The target is a type II toxin-antitoxin system death-on-curing family toxin from Chloroflexia.

Target sequence: MVLAPADILLIHELLMTSFGGMRGITESGFGRLEGAAAAPSASAFGMEIFPSAREKAGALCYAIMKAHPFSDGNKRVALVALDMALDAAGLRLQASNHEAYSAIMALADGSMSREGLLDWLERHSTER

Starting minibinder sequence: MYEEKVARFFQVIKDLEPYVKTPEEKEEHARLKTMNENSKDEDLEEVNFEITIFAYRLKARAQ

Structure prediction before any mutation:
């Protein structure tokens, strides 16, 4: 697990209190959040589905985007969680604010797949 | 409301000024201000996102 559900909840709280927006999470939203937080650690046939740090960070971001656990701020939470997951693995996200926004919108409207996000991360992240 | 959000975004942009140091950050700060000035209702999600991430990154660098 790259970020625990509590870490993601903290990101959300800080964003809503700092920049406004609807605070809180429903019980069903929390269940989806737990599923999203677990996604990077998924395995099949005894092997990790997301073995690299970029794959884990992308899986987390994608899972938050698809699970939509919060009433507000899911896009911003997904991006910050992505950045924090990369940072924890010794990687730095290399994207302008506009490039980050464009990628998140592509995930939201379905034009970027999970595999597309990994490809994007390979082009937009560097080792520290 | 639209005008309330635009006003809030200008206040956030203004409050970030002490954290803006490098030429690149100054250019981005100015770009975001111009984007908000020219925004329409349909642009507000983008403005909010980009200002938020800019603020997050400025504060993370300051640590």
């Amino acid at each position: 697990m790259v970020l625990a559900p509590a870490d993601i909840l903290l990101i959300h709280e800080l964003l809503m209190t700092s920049f406004g927006g609807m605070r809180g999470i429903t019980e069903s939203g929390f269940g989806r959040l737990e599923g999203a937080a677990a996604a990077p650690s998924a395995s099949a046939f005894g092997m990790e589905i997301f073995p690299s740090a970029r794959e884990k960070a992308g899986a987390l971001c994608y899972a938050i985007m698809k699970a939509h656990p919060f009433s507000d701020g899911n896009k911003r939470v997904a991006l910050v969680a992505l950045d924090m997951a990369l940072d924890a693995a010794g990687l730095r996200l290399q994207a302008s604010n506009h490039e980050a926004y464009s990628a998140i919108m592509a995930l939201a409207d379905g034009s970027m797949s999970r595999e597309g996000l990994l490809d994007w991360l390979e082009r937009h992240s560097t080792e520290r | 409301m639209y005008e309330e959000k635009v006003a809030r975004f200008f206040q956030v942009i203004k409050d970030l000024e002490p954290y803006v140091k490098t030429p690149e950050e100054k250019e981005e700060h100015a770009r975001l201000k111009t984007m908000n000035e020219n925004s329409k209702d349909e642009d507000l999600e983008e403005v909010n996102f980009e200002i938020t991430i800019f603020a997050y990154r400025l504060k993370a660098r300051a640590q």

All structures and binding changes described here are computed, and none has been checked by experiment.

## Step 1: p.Glu28Lys

The mutation p.Glu28Lys, in the binder's second helix, is predicted to bind far worse than the start, which remains the incumbent, or best design so far. Glu28 hydrogen-bonds to target Asn97, whereas the lysine variant cannot be placed reliably on the target. A lysine side chain cannot accept a hydrogen bond and also reverses the charge, and either change could be responsible.

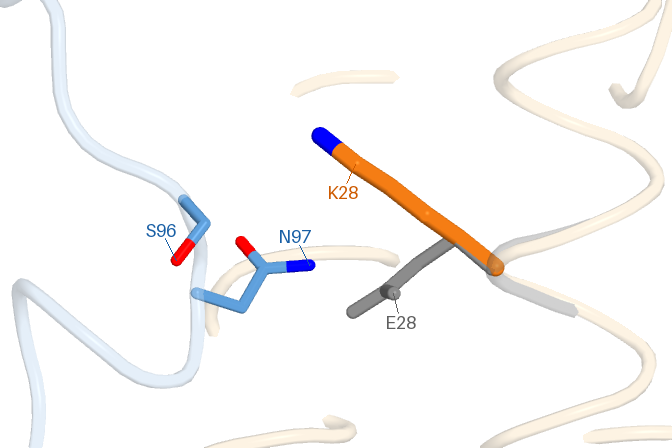
The mutation p.Glu28Lys, overlaid on the earlier pose, with the old side chain in gray, the new one in orange and target Ser96 and Asn97 in blue. Each close-up shows one of several predicted models, with close polar atoms joined by dashes; the text counts only contacts that most of the models share.

## Step 2: p.Val12Tyr + p.Asn48Trp

Together, p.Val12Tyr + p.Asn48Trp are predicted to be deleterious, and neither is kept. In helix 1, Val12 rests against target Phe19, a contact that tyrosine fails to hold. In helix 3, Trp48 reaches Phe19, where Asn48 only grazed target Arg76. Other contacts shift too: binder Phe49 loses target Ala100, and binder Glu50 loses target Tyr101. The added bulk may nudge helix 3 out of place, though neither mutation can be singled out.

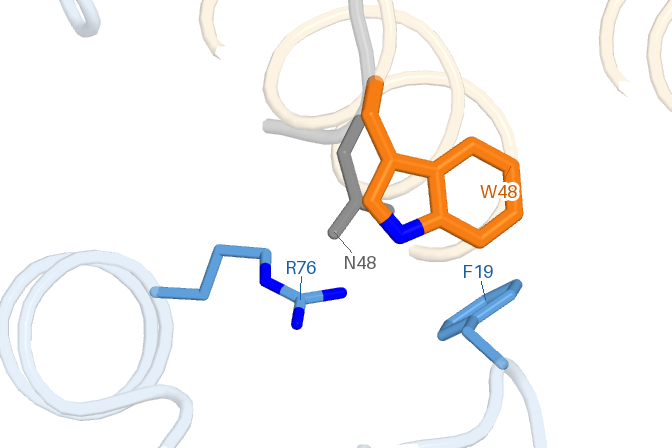
The p.Asn48Trp site with target Phe19 and Arg76.

## Step 3: p.Glu50Asp

With p.Glu50Asp, predicted binding is much worse, so the start stays. From helix 3, Glu50 lies against target Asn97, His98 and Tyr101 and hydrogen-bonds to His98. The aspartate variant yields no trustworthy model of the complex. Aspartate keeps the charge but is one methylene shorter, which suggests that reach matters here.

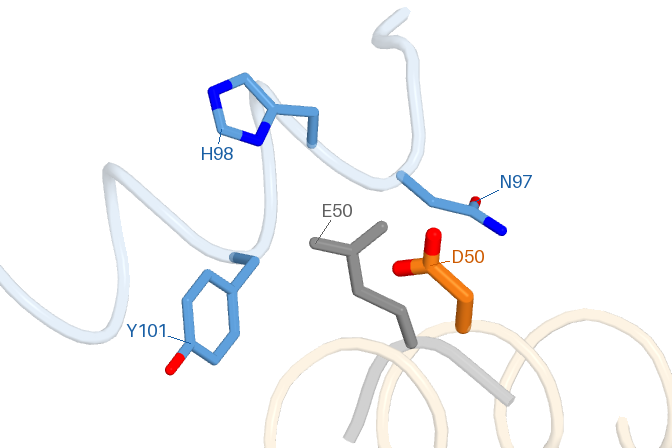
The mutation p.Glu50Asp beside target Asn97, His98 and Tyr101.

## Step 4: p.Arg31Asn + p.Phe54Ile

The pair p.Arg31Asn + p.Phe54Ile is predicted to be strongly deleterious and is dropped. Arg31, in helix 2, brushes target Asn97 and His98, while Asn31 has no lasting contact. Binder position 54 skims Asn97 before and after. The larger changes lie elsewhere: helix 1 gains contacts with target Phe19, but binder Glu28 and Glu50 lose their hydrogen bonds to Asn97 and His98. One or both of the original residues may support that polar network indirectly.

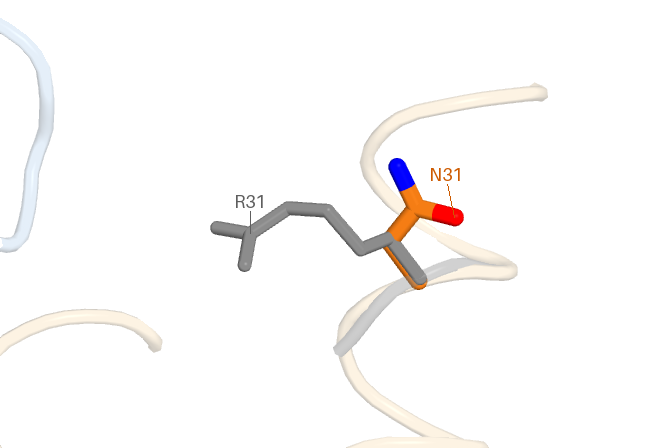
The p.Arg31Asn site, with the old binder overlaid on the new pose and no target residue near enough to draw.

## Step 5: p.Ala60Lys

The variant p.Ala60Lys is predicted to bind better and becomes the incumbent. Ala60, near the end of helix 3, makes no consistent contact with the target. Lysine is long enough to form salt bridges with target Asp83 and Asp87. These acids sit about a turn apart on one helix, and placing a positive charge within reach of both probably explains the gain.

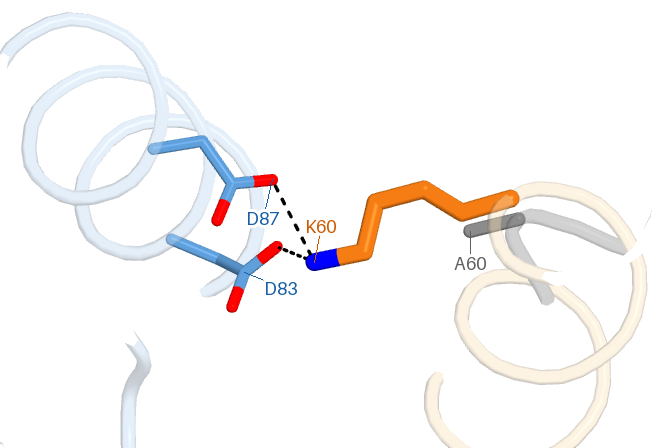
The mutation p.Ala60Lys with target Asp83 and Asp87.

## Step 6: p.Glu50Gln

On the Lys60 incumbent, p.Glu50Gln is predicted to bind far worse and is discarded. Glutamine still lies against target Asn97 and His98, but loses the Tyr101 contact and the hydrogen bond to His98. Binder Glu46 also loses its bond to that histidine. Glutamine preserves length without charge, and aspartate in step 3 preserves charge without length, so the position appears to need both.

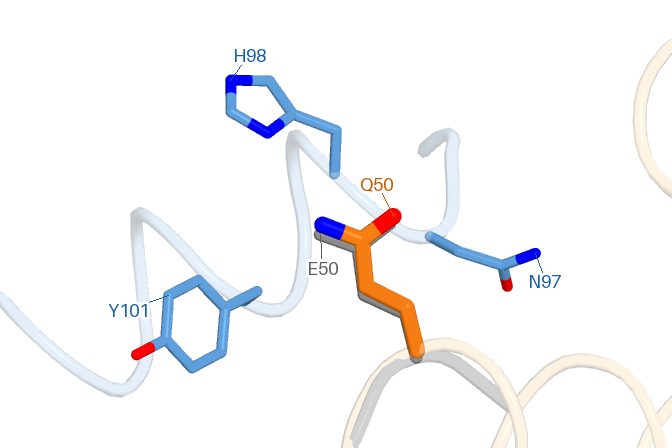
The mutation p.Glu50Gln among target Asn97, His98 and Tyr101.

## Step 7: p.Glu45Arg

The charge reversal p.Glu45Arg is predicted to be deleterious, leaving the incumbent in place. Glu45, in helix 3, leans on target Lys75 and forms a salt bridge with it. Arginine gives up both interactions and only grazes target Tyr101, while binder Lys60 now sits near the similarly charged target Arg128. The simplest reading is that Lys75 favors an acidic partner.

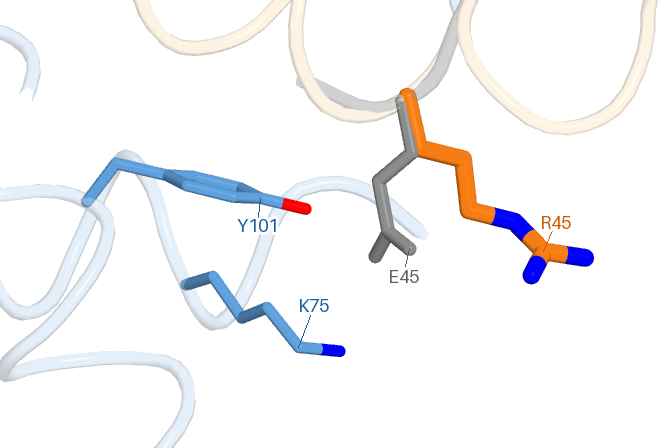
The mutation p.Glu45Arg with target Lys75 and Tyr101.

## Step 8: p.Asn48Gln

Predicted binding is much worse with p.Asn48Gln, which is not carried forward. Asn48 only brushes target Phe19 and Arg76, and the longer glutamine settles against both. Binder Phe9 and Ile51 also gain contact with Phe19. However, binder Phe49, Glu50 and Ala55 lose their contacts with target Ala100, Tyr101 and Phe19, respectively. Extra contact at the edge seems to come at the expense of the fit in the center.

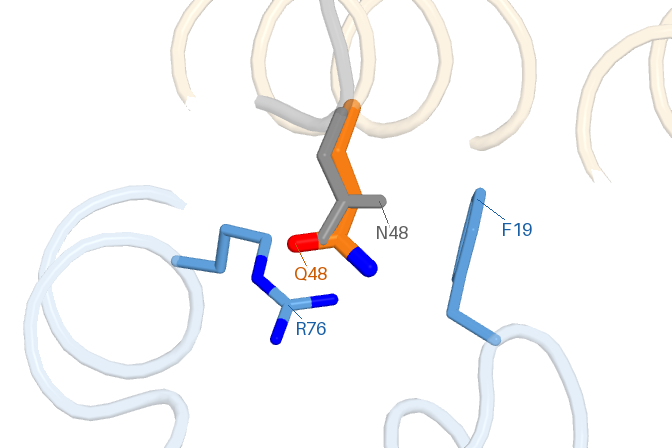
The mutation p.Asn48Gln next to target Phe19 and Arg76.

## Step 9: p.Glu46Gln + p.Arg61Ala

Combining p.Glu46Gln + p.Arg61Ala is predicted to be beneficial, and both helix 3 mutations join Lys60 in the incumbent. Like the glutamate before it, Gln46 hydrogen-bonds to target His98 and rests on Tyr101. Binder position 61 has no persistent target contact as either arginine or alanine. The contacts therefore do not explain the gain, and this step alone cannot assign it to either mutation.

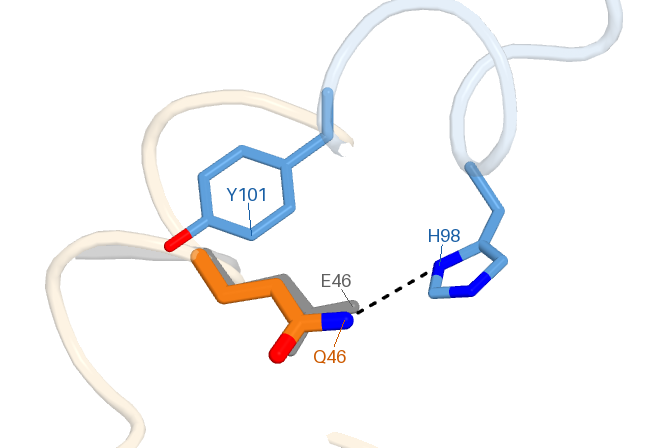
The p.Glu46Gln site with target His98 and Tyr101.

## Step 10: p.Gln46Glu + p.Asn48Gln

The variant p.Gln46Glu + p.Asn48Gln is predicted to bind far worse than the new incumbent and is set aside. Binder position 46 keeps its contacts with target His98 and Tyr101. Gln48 again presses against target Phe19 and Arg76, and binder Glu50 again loses Tyr101, although binder Thr52 picks up target Leu15. The resemblance to step 8 makes Gln48 the likelier cause.

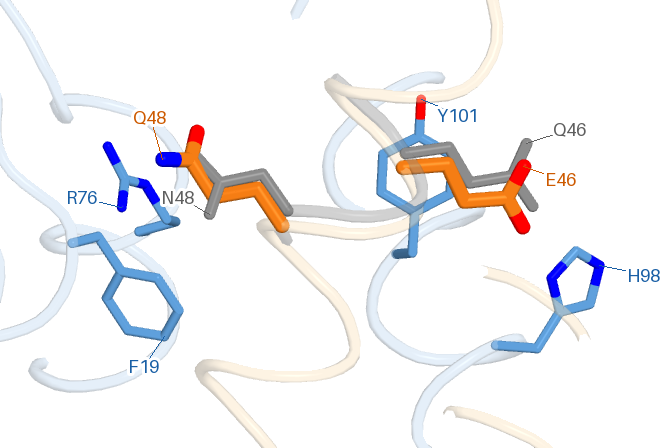
The pair p.Gln46Glu + p.Asn48Gln with target Phe19, Arg76, His98 and Tyr101.

## Step 11: p.Phe54His

The mutation p.Phe54His is predicted to be neutral, so the incumbent keeps Phe54. Either ring makes only glancing contact with target Asn97. This helix 3 position seems peripheral enough to accept a smaller, more polar aromatic residue. That does not establish whether the branched isoleucine of step 4 would be tolerated on its own.

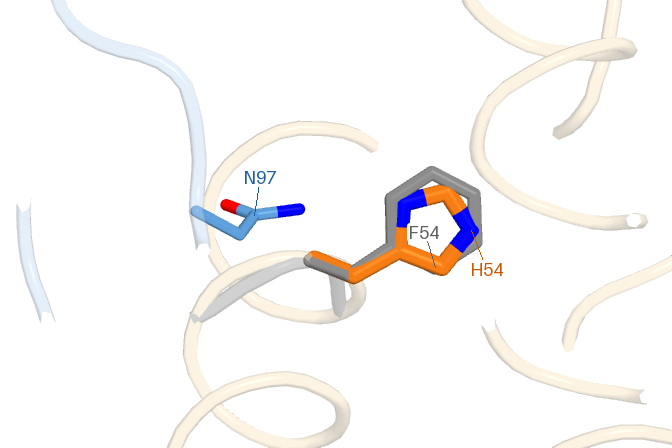
The mutation p.Phe54His near target Asn97.

## Step 12: p.Phe49Tyr

Adding a hydroxyl through p.Phe49Tyr is predicted to be strongly deleterious, and Phe49 stays. The phenylalanine nestles among target Lys75, Arg76, Leu79, Ala100, Tyr101 and Ile104, in a pocket that offers hydrophobic side chains and the aliphatic stems of basic ones. With tyrosine, no dependable binding mode emerges. The pocket plausibly lacks either room or a hydrogen-bonding partner for a hydroxyl at the ring's tip.

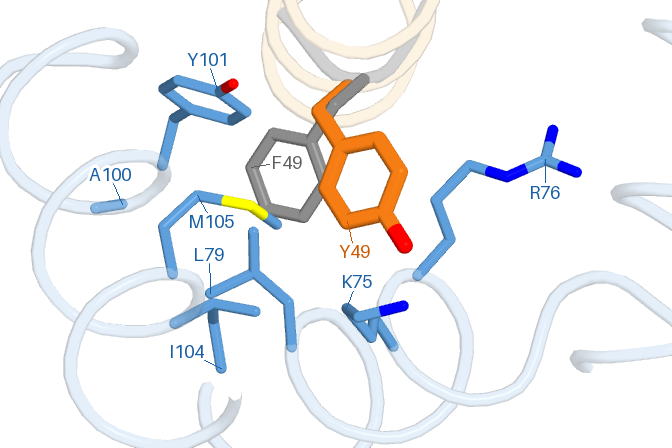
The mutation p.Phe49Tyr with target Lys75, Arg76, Leu79, Ala100, Tyr101, Ile104 and Met105.

## Step 13: p.Phe49Gln + p.Ile53Trp

The double mutant p.Phe49Gln + p.Ile53Trp is predicted to bind much worse and is rejected. In the incumbent, Phe49 fills its pocket while Ile53, one helical turn along, touches target Leu79. The variant's placement is too uncertain to assign contacts. Glutamine may fill the pocket poorly and tryptophan may crowd Leu79, but their effects cannot be separated here.

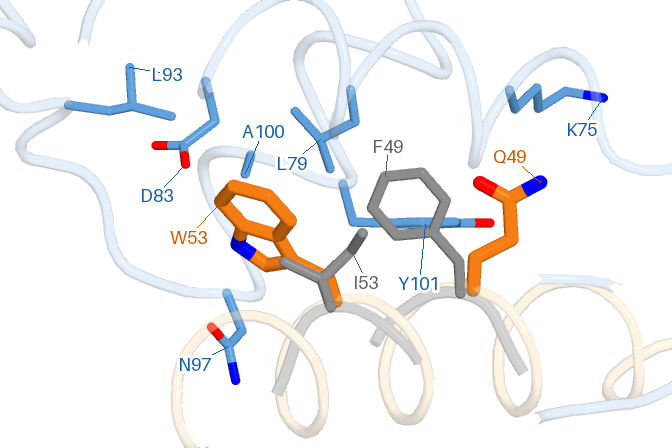
The pair p.Phe49Gln + p.Ile53Trp with target Lys75, Leu79, Asp83, Leu93, Asn97, Ala100 and Tyr101.

## Step 14: p.Phe49Arg + p.Phe54Tyr

For p.Phe49Arg + p.Phe54Tyr, the predicted effect is roughly neutral, and the incumbent is unchanged. The binder, however, docks differently. Of the pocket contacts, Arg49 retains only target Leu79, adding a salt bridge to Asp83 and a hydrogen bond to Asn97. Binder Tyr54 has no stable contact. The new polar interactions may compensate for the lost packing, so this result does not show that arginine fits the original pocket.

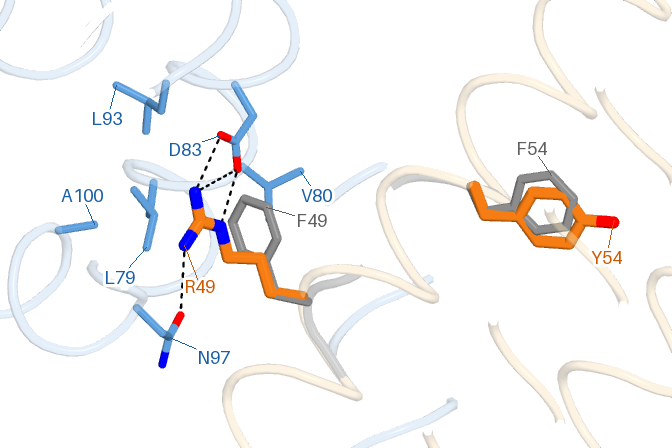
The pair p.Phe49Arg + p.Phe54Tyr, with the old binder overlaid on the new pose, beside target Leu79, Val80, Asp83, Leu93, Asn97 and Ala100.

## Step 15: p.Gln46Glu

On its own, the reversion p.Gln46Glu is predicted to leave binding about the same, and Gln46 is retained. Both residues hydrogen-bond to target His98 and lie against Tyr101, so charge appears to matter little here, unlike at binder position 50. By inference, the gain in step 9 may owe more to p.Arg61Ala, and the loss in step 10 to p.Asn48Gln.

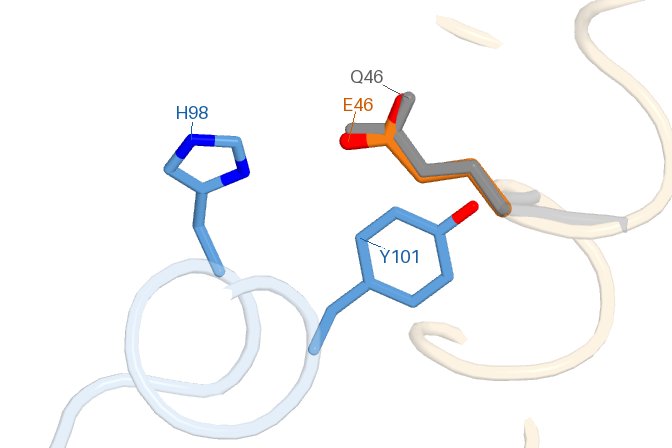
The mutation p.Gln46Glu beside target His98 and Tyr101.

## Step 16: p.Ala55Gly

The mutation p.Ala55Gly is predicted to be beneficial and enters the incumbent. Ala55, in helix 3, sits against target Phe19, which glycine scarcely reaches. Less contact does not readily explain the improvement, especially as glycine usually destabilizes a helix. Removing the methyl group might let the helix settle more comfortably beside Phe19, but that is conjecture.

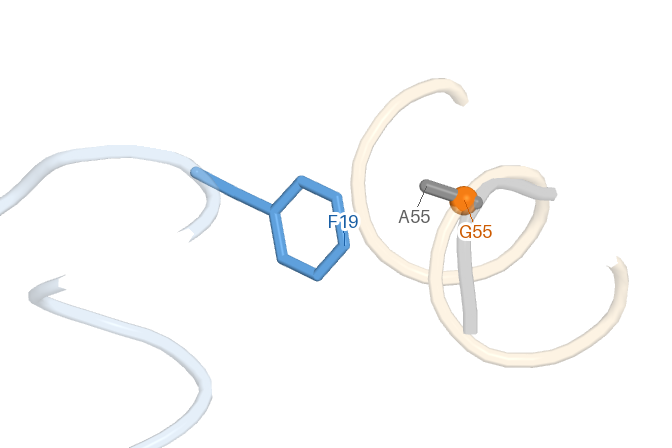
The mutation p.Ala55Gly with target Phe19.

## Step 17: p.Leu16Tyr + p.Phe49Ile

With p.Leu16Tyr + p.Phe49Ile, the design is predicted to bind far worse, so the incumbent stands. In helix 1, Tyr16 makes fuller contact with target Phe19 than leucine does. Ile49 keeps target Lys75, Arg76 and Tyr101 but loses Leu79, Ala100 and Ile104. Hydrogen bonding to Arg76 also passes from binder Thr52 to Asn48. An underfilled pocket is a likely cause, although Tyr16 may contribute.

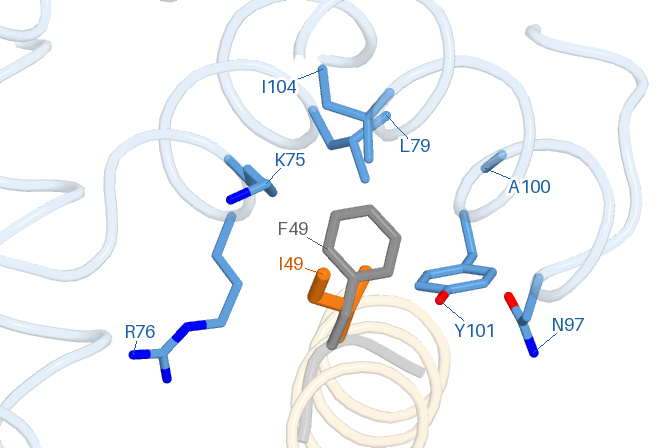
The p.Phe49Ile site with target Lys75, Arg76, Leu79, Asn97, Ala100, Tyr101 and Ile104.

## The resulting design and what the target favors

The best design overall is the incumbent from step 16. It carries p.Glu46Gln + p.Ala55Gly + p.Ala60Lys + p.Arg61Ala, has a confidently modelled interface, and is predicted to bind far better than the start.

Final sequence: MYEEKVARFFQVIKDLEPYVKTPEEKEEHARLKTMNENSKDEDLEQVNFEITIFGYRLKKAAQ

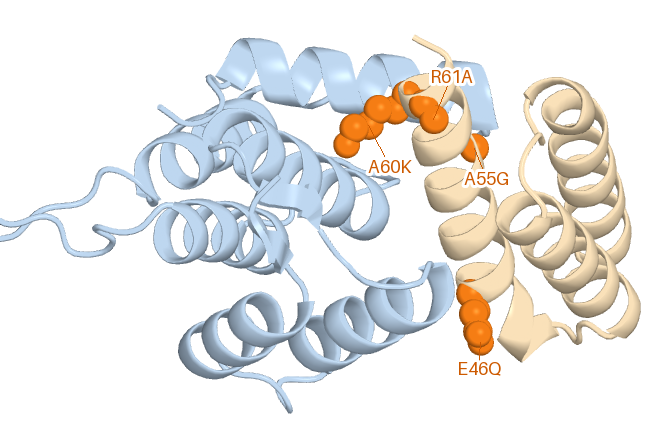
The whole final complex, with the target in pale blue, the binder in pale orange and the side chains that differ from the start as orange spheres.

The predictions favor an interface carried by binder helix 3, with phenylalanine at position 49 filling the pocket around target Leu79, Ala100, Tyr101 and Ile104. Next to it, they favor glutamate at 50, with both the length and the charge to engage target His98, and glutamate at 28 in helix 2, facing target Asn97. Position 46 accepts glutamate or glutamine. Complementary charges flank this center: an acid at 45 for target Lys75, and lysine at 60 for target Asp83 and Asp87, even with target Arg128 nearby.

Binder Thr52, Ile53, Tyr56 and Arg57 complete the modelled interface, with partners that include target Arg76, Leu79, Asp83 and Asn97, respectively, though none is varied alone. Glycine is favored at 55 and, less certainly, alanine at 61.

The predictions argue against reversing the charge at binder positions 28 or 45, shortening or neutralizing Glu50, and replacing Phe49 if this binding mode is to be kept. They also disfavor enlarging Asn48, since each variant that does so gains contact with target Phe19 but loses the contact between binder Glu50 and target Tyr101.